The nanobody covered a patch of β-strands and neighboring loops on its target, an abasic site processing protein from a Chloroflexota bacterium. This surface mixed exposed hydrophobic side chains with acidic ones and a glycine-rich loop.

Target sequence: MHPATARRGGEKKLRPAYTDSMCGRFTLTVDSLEFIEAVQRLNVQLFGGGGFQPRFNIAPTQLHPIILADGEAFAAQPARWGLVNSWAKDAKRAARQINARSESVAESRAYARPFQRQRCLVPADGWYEWSGPRDQRQPHWIHRADREPFLFAGIYDIWHPEPDRPAMTFTILTKEATEALASIHSRMPVVLPPDRQEAWLDPGNLEKESVLTLLDLPPDDAFIGEAVSTRVNSVKNDDPTLLDQEQQQALGL

Starting nanobody: ELQLVESGGGLVQAGGSLTVSCAASGFTFSDLAMGWSRQAPGKERELVAAISIVGFTSYADTVKGRFTISRDNAKNTLYLQMNSLKPEDTAMYYCAAYEGVSAFAKLSAYDYWGQGTQVTVSG

The predicted pose of the binder on its target:
């Protein structure tokens, strides 16, 4: 019996296929002034003094501001997407730790400790999901009908690979997609409404069941998905035309 | 013994440059969010620059573009490079720290303070 499978050593040399992008790309298409207005109830302090610029194709490994509690205030602090645990010997798992399933986050070896005390909020105004056959995947931009910014629930950790090079990294929590979005993808990021954001950020909120209750959200967020160009597939494309609606013939038939 | 000790202050002419330093001892330095504050005669203390435990920085509007905060974790030292100095930059400069993450612009967040180093800018 001969194994017919080719083995070019390809599995040792293949790049991980991250085209299975469950919540693996997102947008924040407003500048920092517009964002601060949208979340003004949190009174977020912008770290870095200069704010941030609109982004149309935020991808794993990139820096992005996250909101966290520090002392008696909330701060927007840059962190890298792809969580690296404080105990990690290297960063090899970062590319696989871009999402954490909310259903198991409190018990996960990688996520339980950050979940307990290092919760964050991730600014966004939309995300991308791909639907269809693997060789014909159609990207969709998912956003609120009013296009307002919102905050994903996240967790972060601080990794010390060298004394002079600490790194802050984060992951985004996910849940089962709402019925409206399920035809695009079965999972979605957890979007926290304003009335849960302060309690989520509070590092003194240590009761596991109390924190998990913050994730128990009504199914009432009206997100809509729009087909967009496959130009989004390349992380090098990061311009407003990525949001242009795909041909109506492809969608509206 | 936990100490923050500033050095490098002095007299400088307007338009000149000066670097002040803060040596930390007794801390796990890499766990400190740090900043520089100043107090001019008759004025309230103000935070002028801050640096997070991962090296991101922020500045008061009055010094942005002229001052640069930096840290060297291997040497347990915080720096403030001051360029294009003006007479209104004359103040006692204080190193500040707390065990935290993001190094906010609020003075009340800082638990540890140095004794200060005087910077005098003559016109």
């Amino acid at each position: 019996m001969h194994p017919a499978t080719a083995r070019r050593g390809g599995e040792k040399k293949l790049r991980p296929a991250y085209t299975d992008s469950m919540c693996g790309r997102f947008t924040l298409t407003v500048d920092s002034l517009e964002f601060i207005e949208a979340v003004q109830r949190l009174n977020v302090q912008l770290f870095g003094g200069g704010g941030f610029q609109p982004r149309f194709n935020i991808a794993p490994t990139q820096l992005h501001p996250i909101i966290l509690a520090d002392g008696e205030a909330f701060a927007a602090q840059p962190a890298r997407w792809g969580l690296v645990n404080s105990w990690a010997k290297d960063a090899k798992r970062a590319a696989r730790q871009i999402n954490a399933r909310s259903e198991s986050v409190a018990e996960s070896r990688a996520y339980a400790r950050p979940f307990q005390r290092q919760r964050c909020l991730v600014p966004a105004d939309g995300w991308y999901e791909w639907s269809g056959p693997r060789d014909q995947r159609q990207p969709h931009w998912i956003h609120r009908a009013d296009r307002e910014p919102f905050l994903f629930a996240g967790i972060y950790d601080i990794w010390h690979p060298e004394p002079d090079r600490p790194a802050m990294t984060f992951t985004i929590l996910t849940k089962e997609a709402t019925e409206a979005l399920a035809s695009i993808h079965s999972r979605m990021p957890v979007v926290l409404p304003p009335d849960r954001q302060e309690a989520w950020l509070d590092p003194g909120n240590l009761e596991k069941e109390s924190v998990l209750t913050l994730l128990d959200l009504p199914p009432d967020d009206a997100f809509i998905g729009e087909a967009v160009s496959t130009r989004v597939n390349s992380v090098k494309n990061d311009d407003p035309t990525l949001l242009d609606q795909e041909q109506q013939q492809a969608l509206g038939l | 013994e936990l100490q923050l000790v500033e050095s490098g202050g002095g007299l400088v002419q307007a338009g000149g440059s000066l670097t002040v330093s803060c040596a930390a001892s007794g801390f796990t330095f890499s766990d400190l969010a740090m900043g520089w504050s100043r107090q001019a005669p008759g004025k309230e203390r103000e935070l002028v620059a801050a640096i997070s435990i991962v090296g991101f920085t922020s500045y008061a509007d009055t010094v942005k573009g002229r001052f640069t905060i930096s840290r060297d974790n291997a040497k347990n030292t915080l720096y403030l490079q001051m360029n294009s100095l003006k007479p209104e930059d004359t103040a006692m400069y204080y190193c500040a720290a707390y065990e935290g993450v993001s190094a906010f612009a609020k003075l009340s967040a800082y638990d540890y303070w140095g004794q200060g180093t005087q910077v005098t800018v003559s016109g």

CDR2 lay over target F47, P78, I158 and P166 to M168, while CDR3 met target Q45, L68, D70 and A75. Numbering runs sequentially along each chain and follows no antibody scheme. All structures were modeled, and every outcome is a prediction drawn from those models, not a measurement. Each mutant carried swaps in the nanobody and was compared with its parent, the best design up to that point.

## Mutant 1: F56Y, T57W, G100Y, A103F

F56 rested against target F47, L63 and P78. T57 and A103 grazed target F47, and G100 grazed target D70. The mutant scored far below the parent and had no reliable bound model. So much added aromatic bulk may have crowded the interface, though no single swap could be blamed.

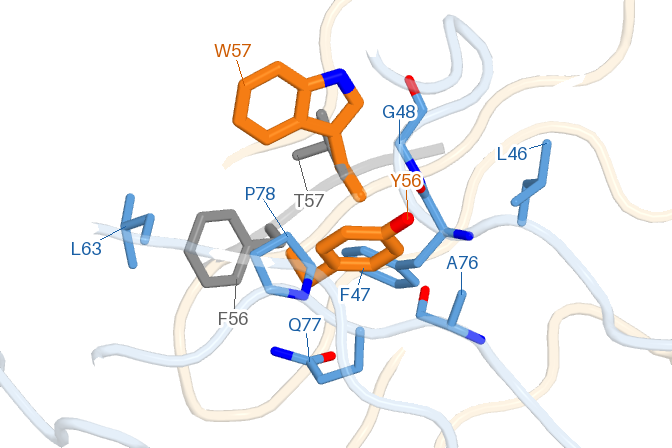
F56Y and T57W, overlaid on the parent's pose, with old side chains gray, new ones orange and target residues, including F47, L63 and P78, blue. Here and below, any dashes link polar atoms that lie close in one sampled model; the text follows the consensus of the predictions, so the two can differ.

## Mutant 2: S102K

S102 hydrogen-bonded to target D70 through both backbone and side chain. Lysine was predicted to impair binding severely, and the complex could not be modeled with confidence. Although its charge complements aspartate, lysine was probably too long to replace a closely held hydroxyl.

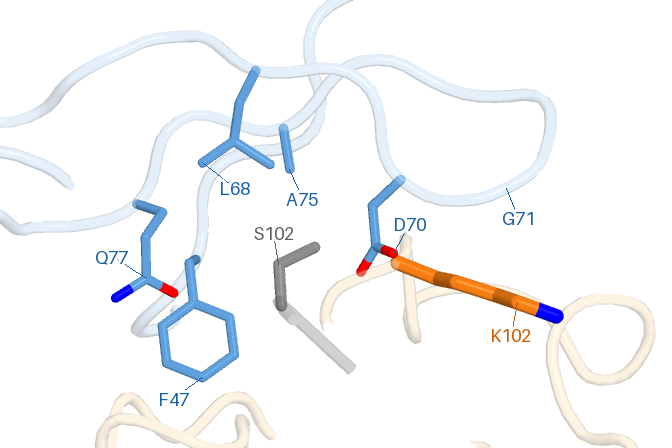
S102K, overlaid on the parent's pose, near target D70, A75 and Q77.

## Mutant 3: V54L, T57L, Y98K, F104V

V54 lay against target P166, A167 and M168, and T57 brushed target F47. Y98 hydrogen-bonded to target D70, while F104 contacted target Q45, D70, A73 and A75. This combination came out far behind in the prediction. Its placement was uncertain, and with several contact sites altered together, so was the cause.

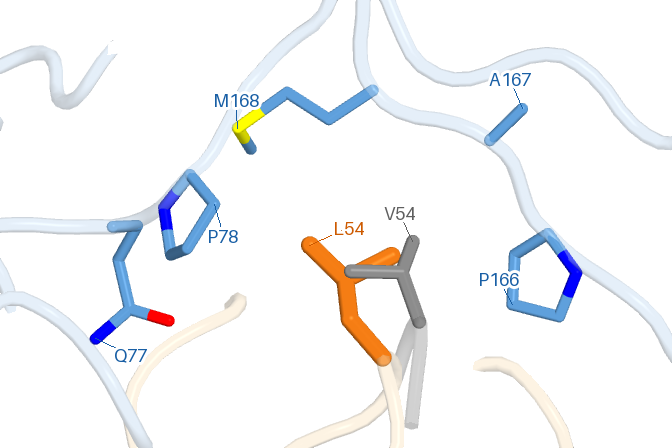
V54L beside target P166, A167 and M168.

## Mutant 4: F56I

The F56 ring sat among target F47, L63 and P78. Isoleucine was predicted to weaken binding greatly, leaving no dependable pose. Hydrophobicity alone seemed insufficient, perhaps because a β-branched side chain cannot reproduce a ring's flat face and reach.

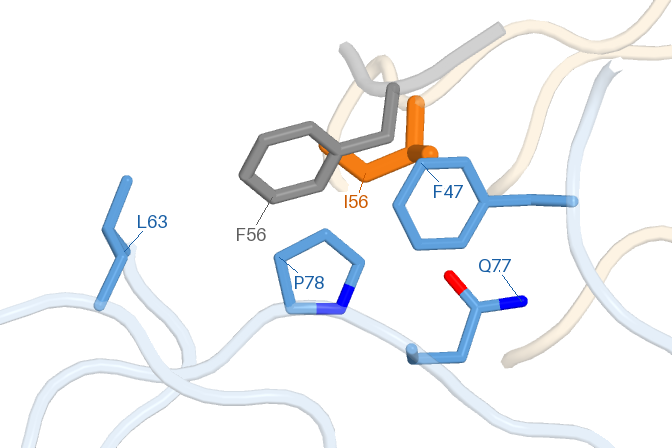
F56I among target F47, L63, Q77 and P78.

## Mutant 5: S58R

S58 lay against target G48. With arginine there, the nanobody scored far below the parent and could not be placed reliably. Glycine lets a partner approach the backbone closely, which may have left no room for a long, charged side chain.

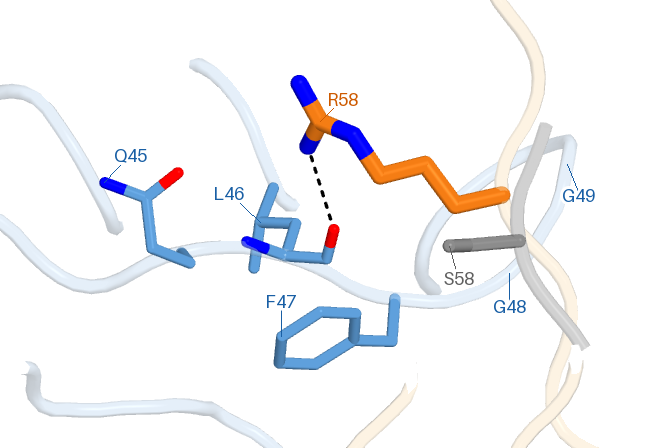
S58R beside the target loop from Q45 to G49.

## Mutant 6: F104L

F104 spread across target Q45, D70, A73 and A75. Leucine was predicted to improve binding, and this mutant replaced the starting design as parent. L104 kept only the packing with target Q45, so the contacts did not explain the gain. A smaller side chain may have let CDR3 settle more comfortably.

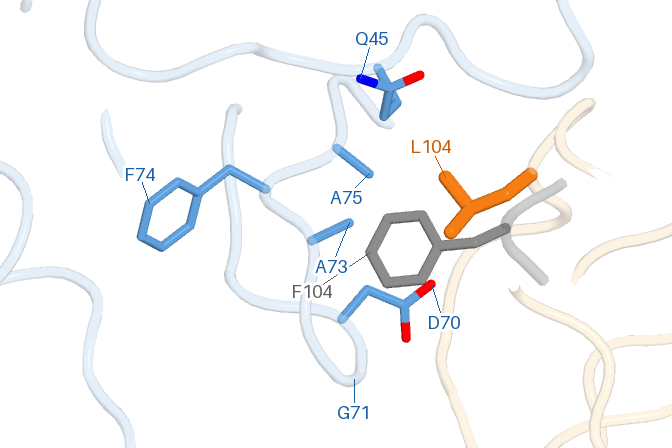
F104L near target Q45, D70, A73 and A75.

## Mutant 7: Y98H, A105H

Y98 leaned on target D70 and hydrogen-bonded to it, whereas A105 had no consistent contact. The pair came out behind in the prediction. H98 only grazed target D70 and H105 found no steady partner, although framework N73 gained packing with target D164. Histidine may have been too short to keep the bond, but its effect was not isolated.

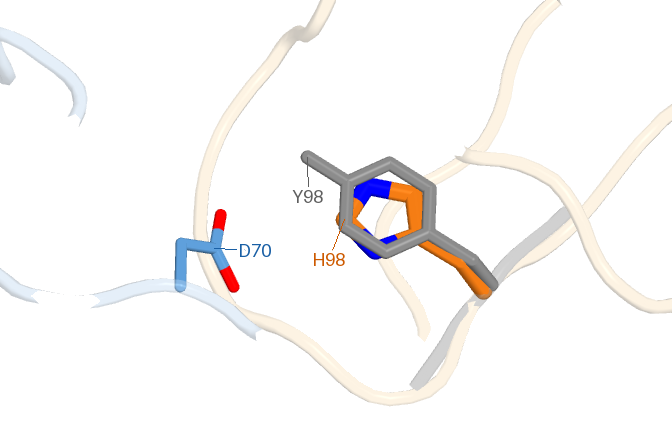
Y98H beside target D70.

## Mutant 8: S52A, S102N

S52 lightly touched target F47 and Q77. In this parent, S102 hydrogen-bonded to target Q77 and, through its backbone, to target D70. The swaps were predicted to impair binding greatly, and no trustworthy pose emerged. Asparagine may have fitted the serine site poorly, or the loss of the S52 hydroxyl may have mattered.

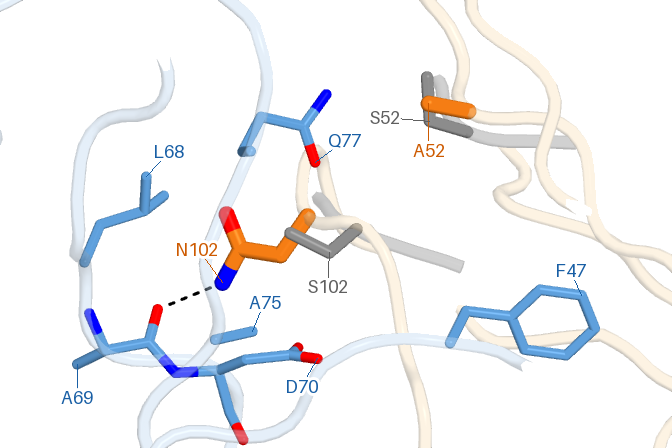
S102N and S52A near target F47, D70 and Q77.

## Mutant 9: G100L, L104M

G100 skimmed target D70, and L104 rested on target Q45. The mutant scored far below the parent, with no convincing bound model. Replacing glycine could have restricted the shape of CDR3, though methionine could also have contributed.

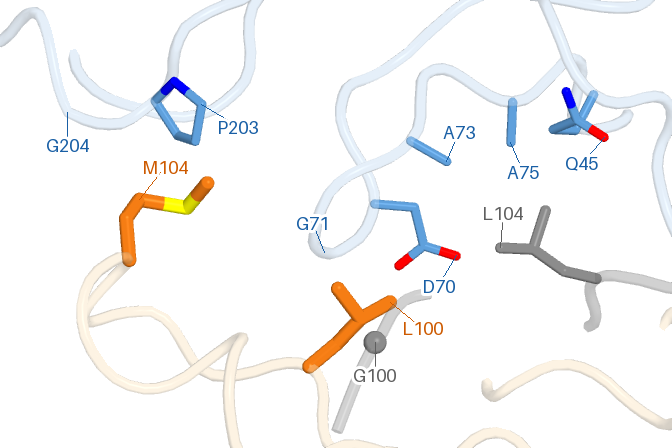
L104M and G100L, overlaid on the parent's pose, near target Q45, D70 and A75.

## Mutant 10: S52M, I53Y, Y98L, S102T

S52 brushed target F47 and Q77, and I53 brushed target I158 and P166. Y98 and S102 hydrogen-bonded to target D70, with S102 also bonding to target Q77. In the prediction this set came out far behind, and its pose was unresolved. Leucine's inability to replace the tyrosine hydroxyl and the extra bulk in CDR2 were both plausible causes.

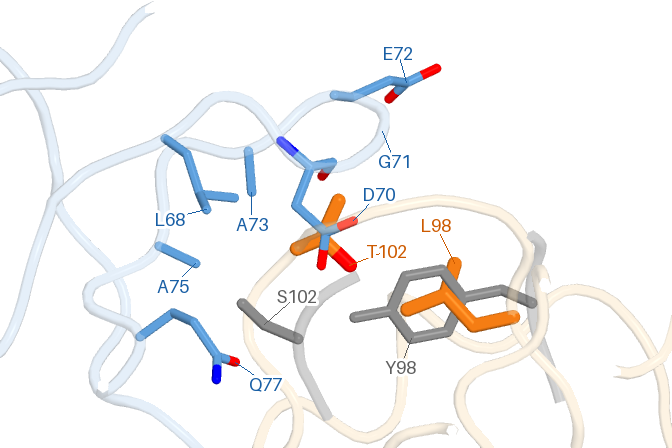
S102T and Y98L, overlaid on the parent's pose, near target D70, A75 and Q77.

## Mutant 11: V101I

V101 touched target L68 while its backbone hydrogen-bonded to target D70. Isoleucine was predicted to strengthen binding and was carried forward. I101 kept the same contacts. Its extra carbon probably filled the space beside target L68 better while preserving valine's β-branched shape.

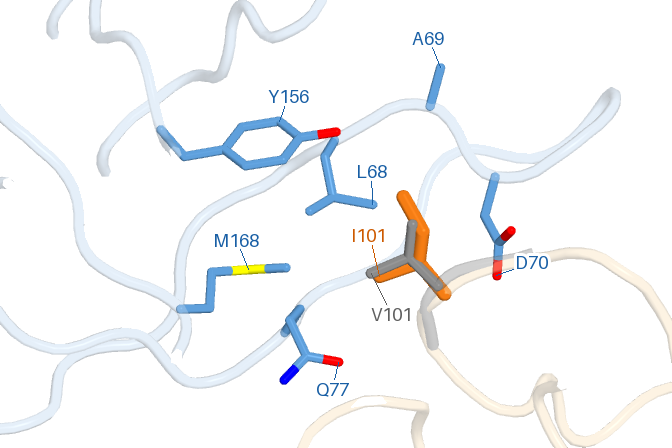
V101I near target L68, D70, Y156 and M168.

## Mutant 12: G55D, S102T, A103G, A105S

G55 had no steady contact, and the S102 backbone bonded to target D70. A103 grazed target F47 and D70, and A105 grazed target F47. The mutant scored above the parent, and all four swaps were kept.

T102 added a side-chain hydrogen bond to target D70 and packed against target D70 and A75. S105 settled against target F47, D55 brushed target R165 and P166, and G103 kept the light contacts of alanine. Elsewhere, I53 gained packing with target I158 and L104 with target D70. Framework D72 no longer sat near the like charge of target D164, though N73 lost its backbone bond to that residue. Threonine plausibly helped by offering both a hydroxyl and a methyl group, but the gain could be credited only to the set.

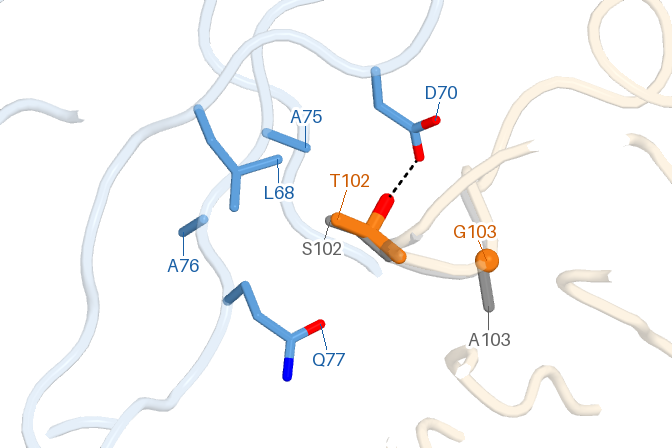
S102T and A103G near target L68, D70, A75 and Q77.

## Mutant 13: Y98R

Y98 still lay against target D70 and hydrogen-bonded to it. Arginine was predicted to weaken binding. R98 formed a salt bridge with target D70, but T102 and L104 lost their packing there, and I53 lost its packing with target I158. Those losses may have outweighed the new charge pair.

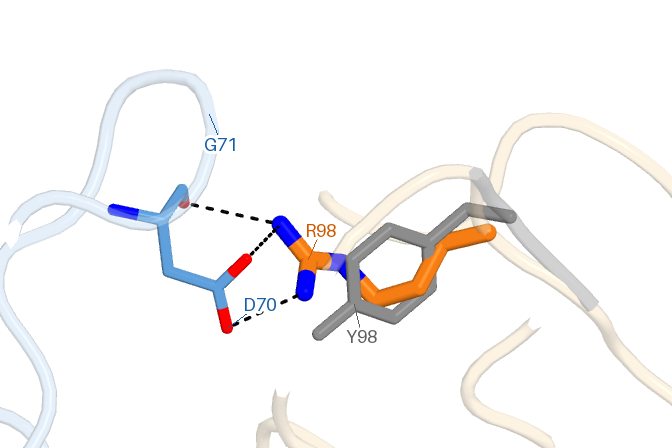
Y98R beside target D70 and G71.

## Mutant 14: S52A

S52 made only glancing contact with target Q77. Alanine came out far behind in the prediction. A52 had no consistent partner, and V54 lost its packing with target A167. These small changes did not explain so large a drop.

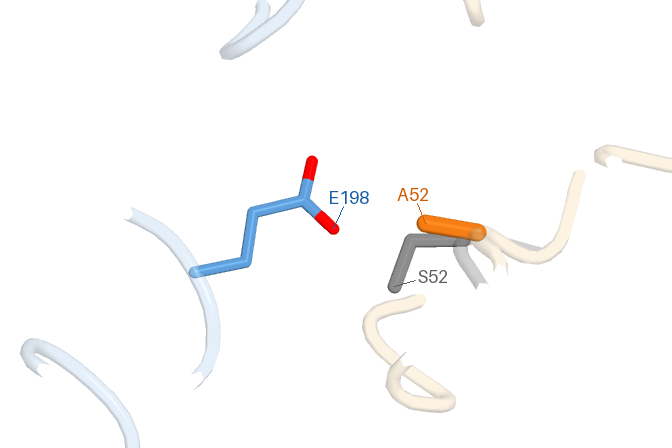
S52A, with the parent overlaid on the mutant's pose and target E198 drawn.

## Mutant 15: S52L, Y59F

S52 skimmed target Q77, and Y59 skimmed target F47 and G48. Together the swaps were predicted to impair binding severely. No reliable complex was obtained. Leucine may have crowded CDR2, or either lost hydroxyl may have supported the nanobody's own structure.

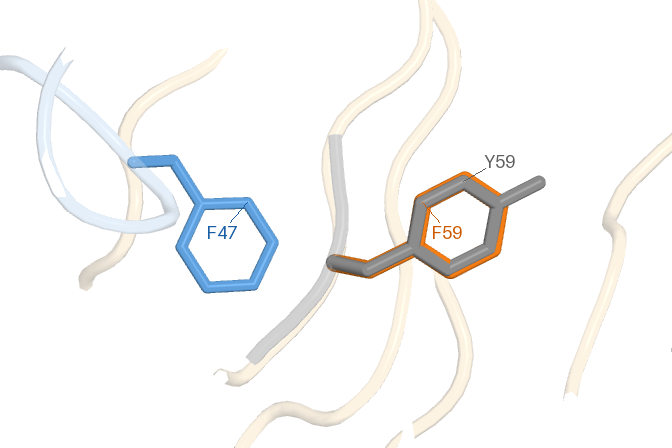
Y59F, overlaid on the parent's pose, beside target F47.

## Mutant 16: S52A, Y98R

The parent was still mutant 12, in which S52 brushed target Q77 and Y98 hydrogen-bonded to target D70. The pair came out ahead in the prediction and became the parent, although each swap alone had fallen behind.

R98 formed a salt bridge with target D70 and also bonded to its backbone, while A52 grazed target Q77. V54 gained packing with target I158, F56 gained it with target F47, and D55 formed a backbone-to-backbone hydrogen bond with target P166. In exchange, nanobody L47 and A50 lost their packing with target F47, as did I53 with target I158. The smaller residue at 52 may have allowed a shift that suited arginine. The effects of single swaps need not add up.

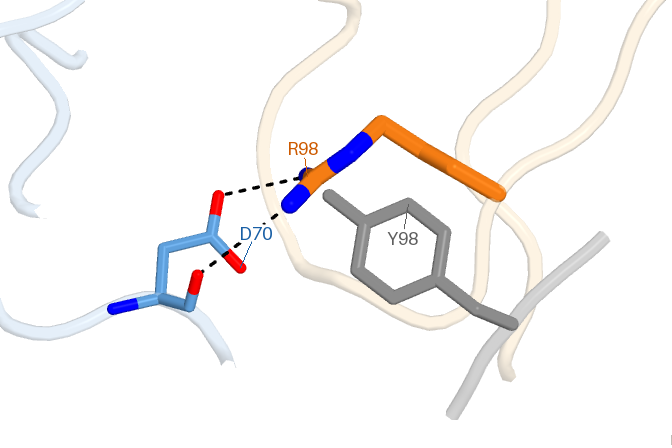
Y98R beside target D70.

## Mutant 17: R98Y, S105I

R98 held target D70 by its side chain and backbone, while S105 bonded to the backbone of target L46. The mutant scored below the parent. Y98 regained its hydrogen bond and packing with target D70, and I105 lay against target F47 without the bonds to target L46. D55 lost its hold on target R165 and P166, V54 traded target I158 for A167, and T102 and L104 regained packing with target D70. The added packing apparently did not repay the lost polar bonds, though neither swap was tested alone in this parent.

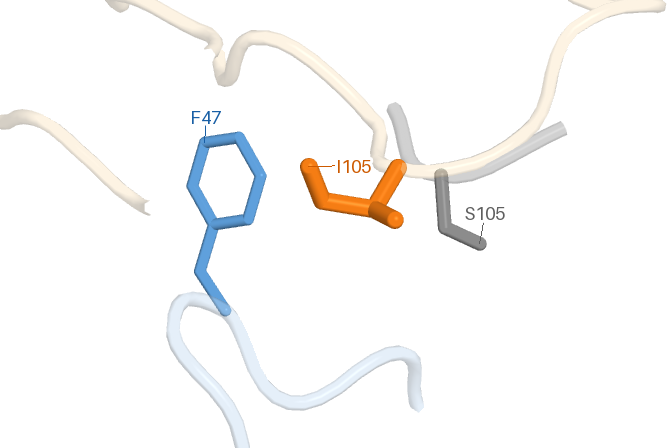
S105I beside target F47, with the parent overlaid on the mutant's pose.

## The resulting design

Mutant 16 was the best overall and scored far above the starting nanobody, with a confidently modeled interface. It carried S52A, G55D, Y98R, V101I, S102T, A103G, F104L and A105S.

Final sequence: ELQLVESGGGLVQAGGSLTVSCAASGFTFSDLAMGWSRQAPGKERELVAAIAIVDFTSYADTVKGRFTISRDNAKNTLYLQMNSLKPEDTAMYYCAAREGITGLSKLSAYDYWGQGTQVTVSG

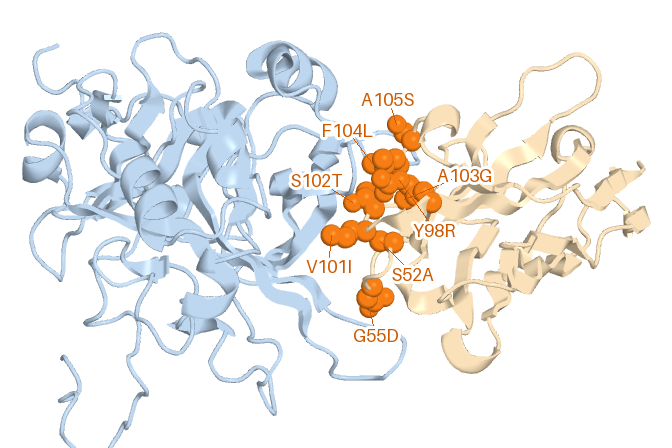
The whole final complex, with the target pale blue, the nanobody pale orange and side chains that differ from the start as orange spheres.

The predictions favored a CDR3 organized around target D70: arginine at 98 for a salt bridge, provided alanine occupied 52, with isoleucine at 101 and a small hydroxyl-bearing residue at 102 supplying packing and hydrogen bonds. Leucine was preferred to phenylalanine at 104, beside target Q45. Small residues at 58, 103 and 105 suited the target's exposed backbone, bonding to it at L46 and G48. In CDR2, the favored design kept phenylalanine at 56 against target F47 and P78, and valine at 54 against target I158, P166 and M168, with aspartate at 55 beside target R165.

The predictions disfavored long, charged side chains at 58 or 102, isoleucine in place of the ring at 56, and combinations that added bulk at barely contacting positions such as 52, 57 and 100. They favored S52A and Y98R only as a pair.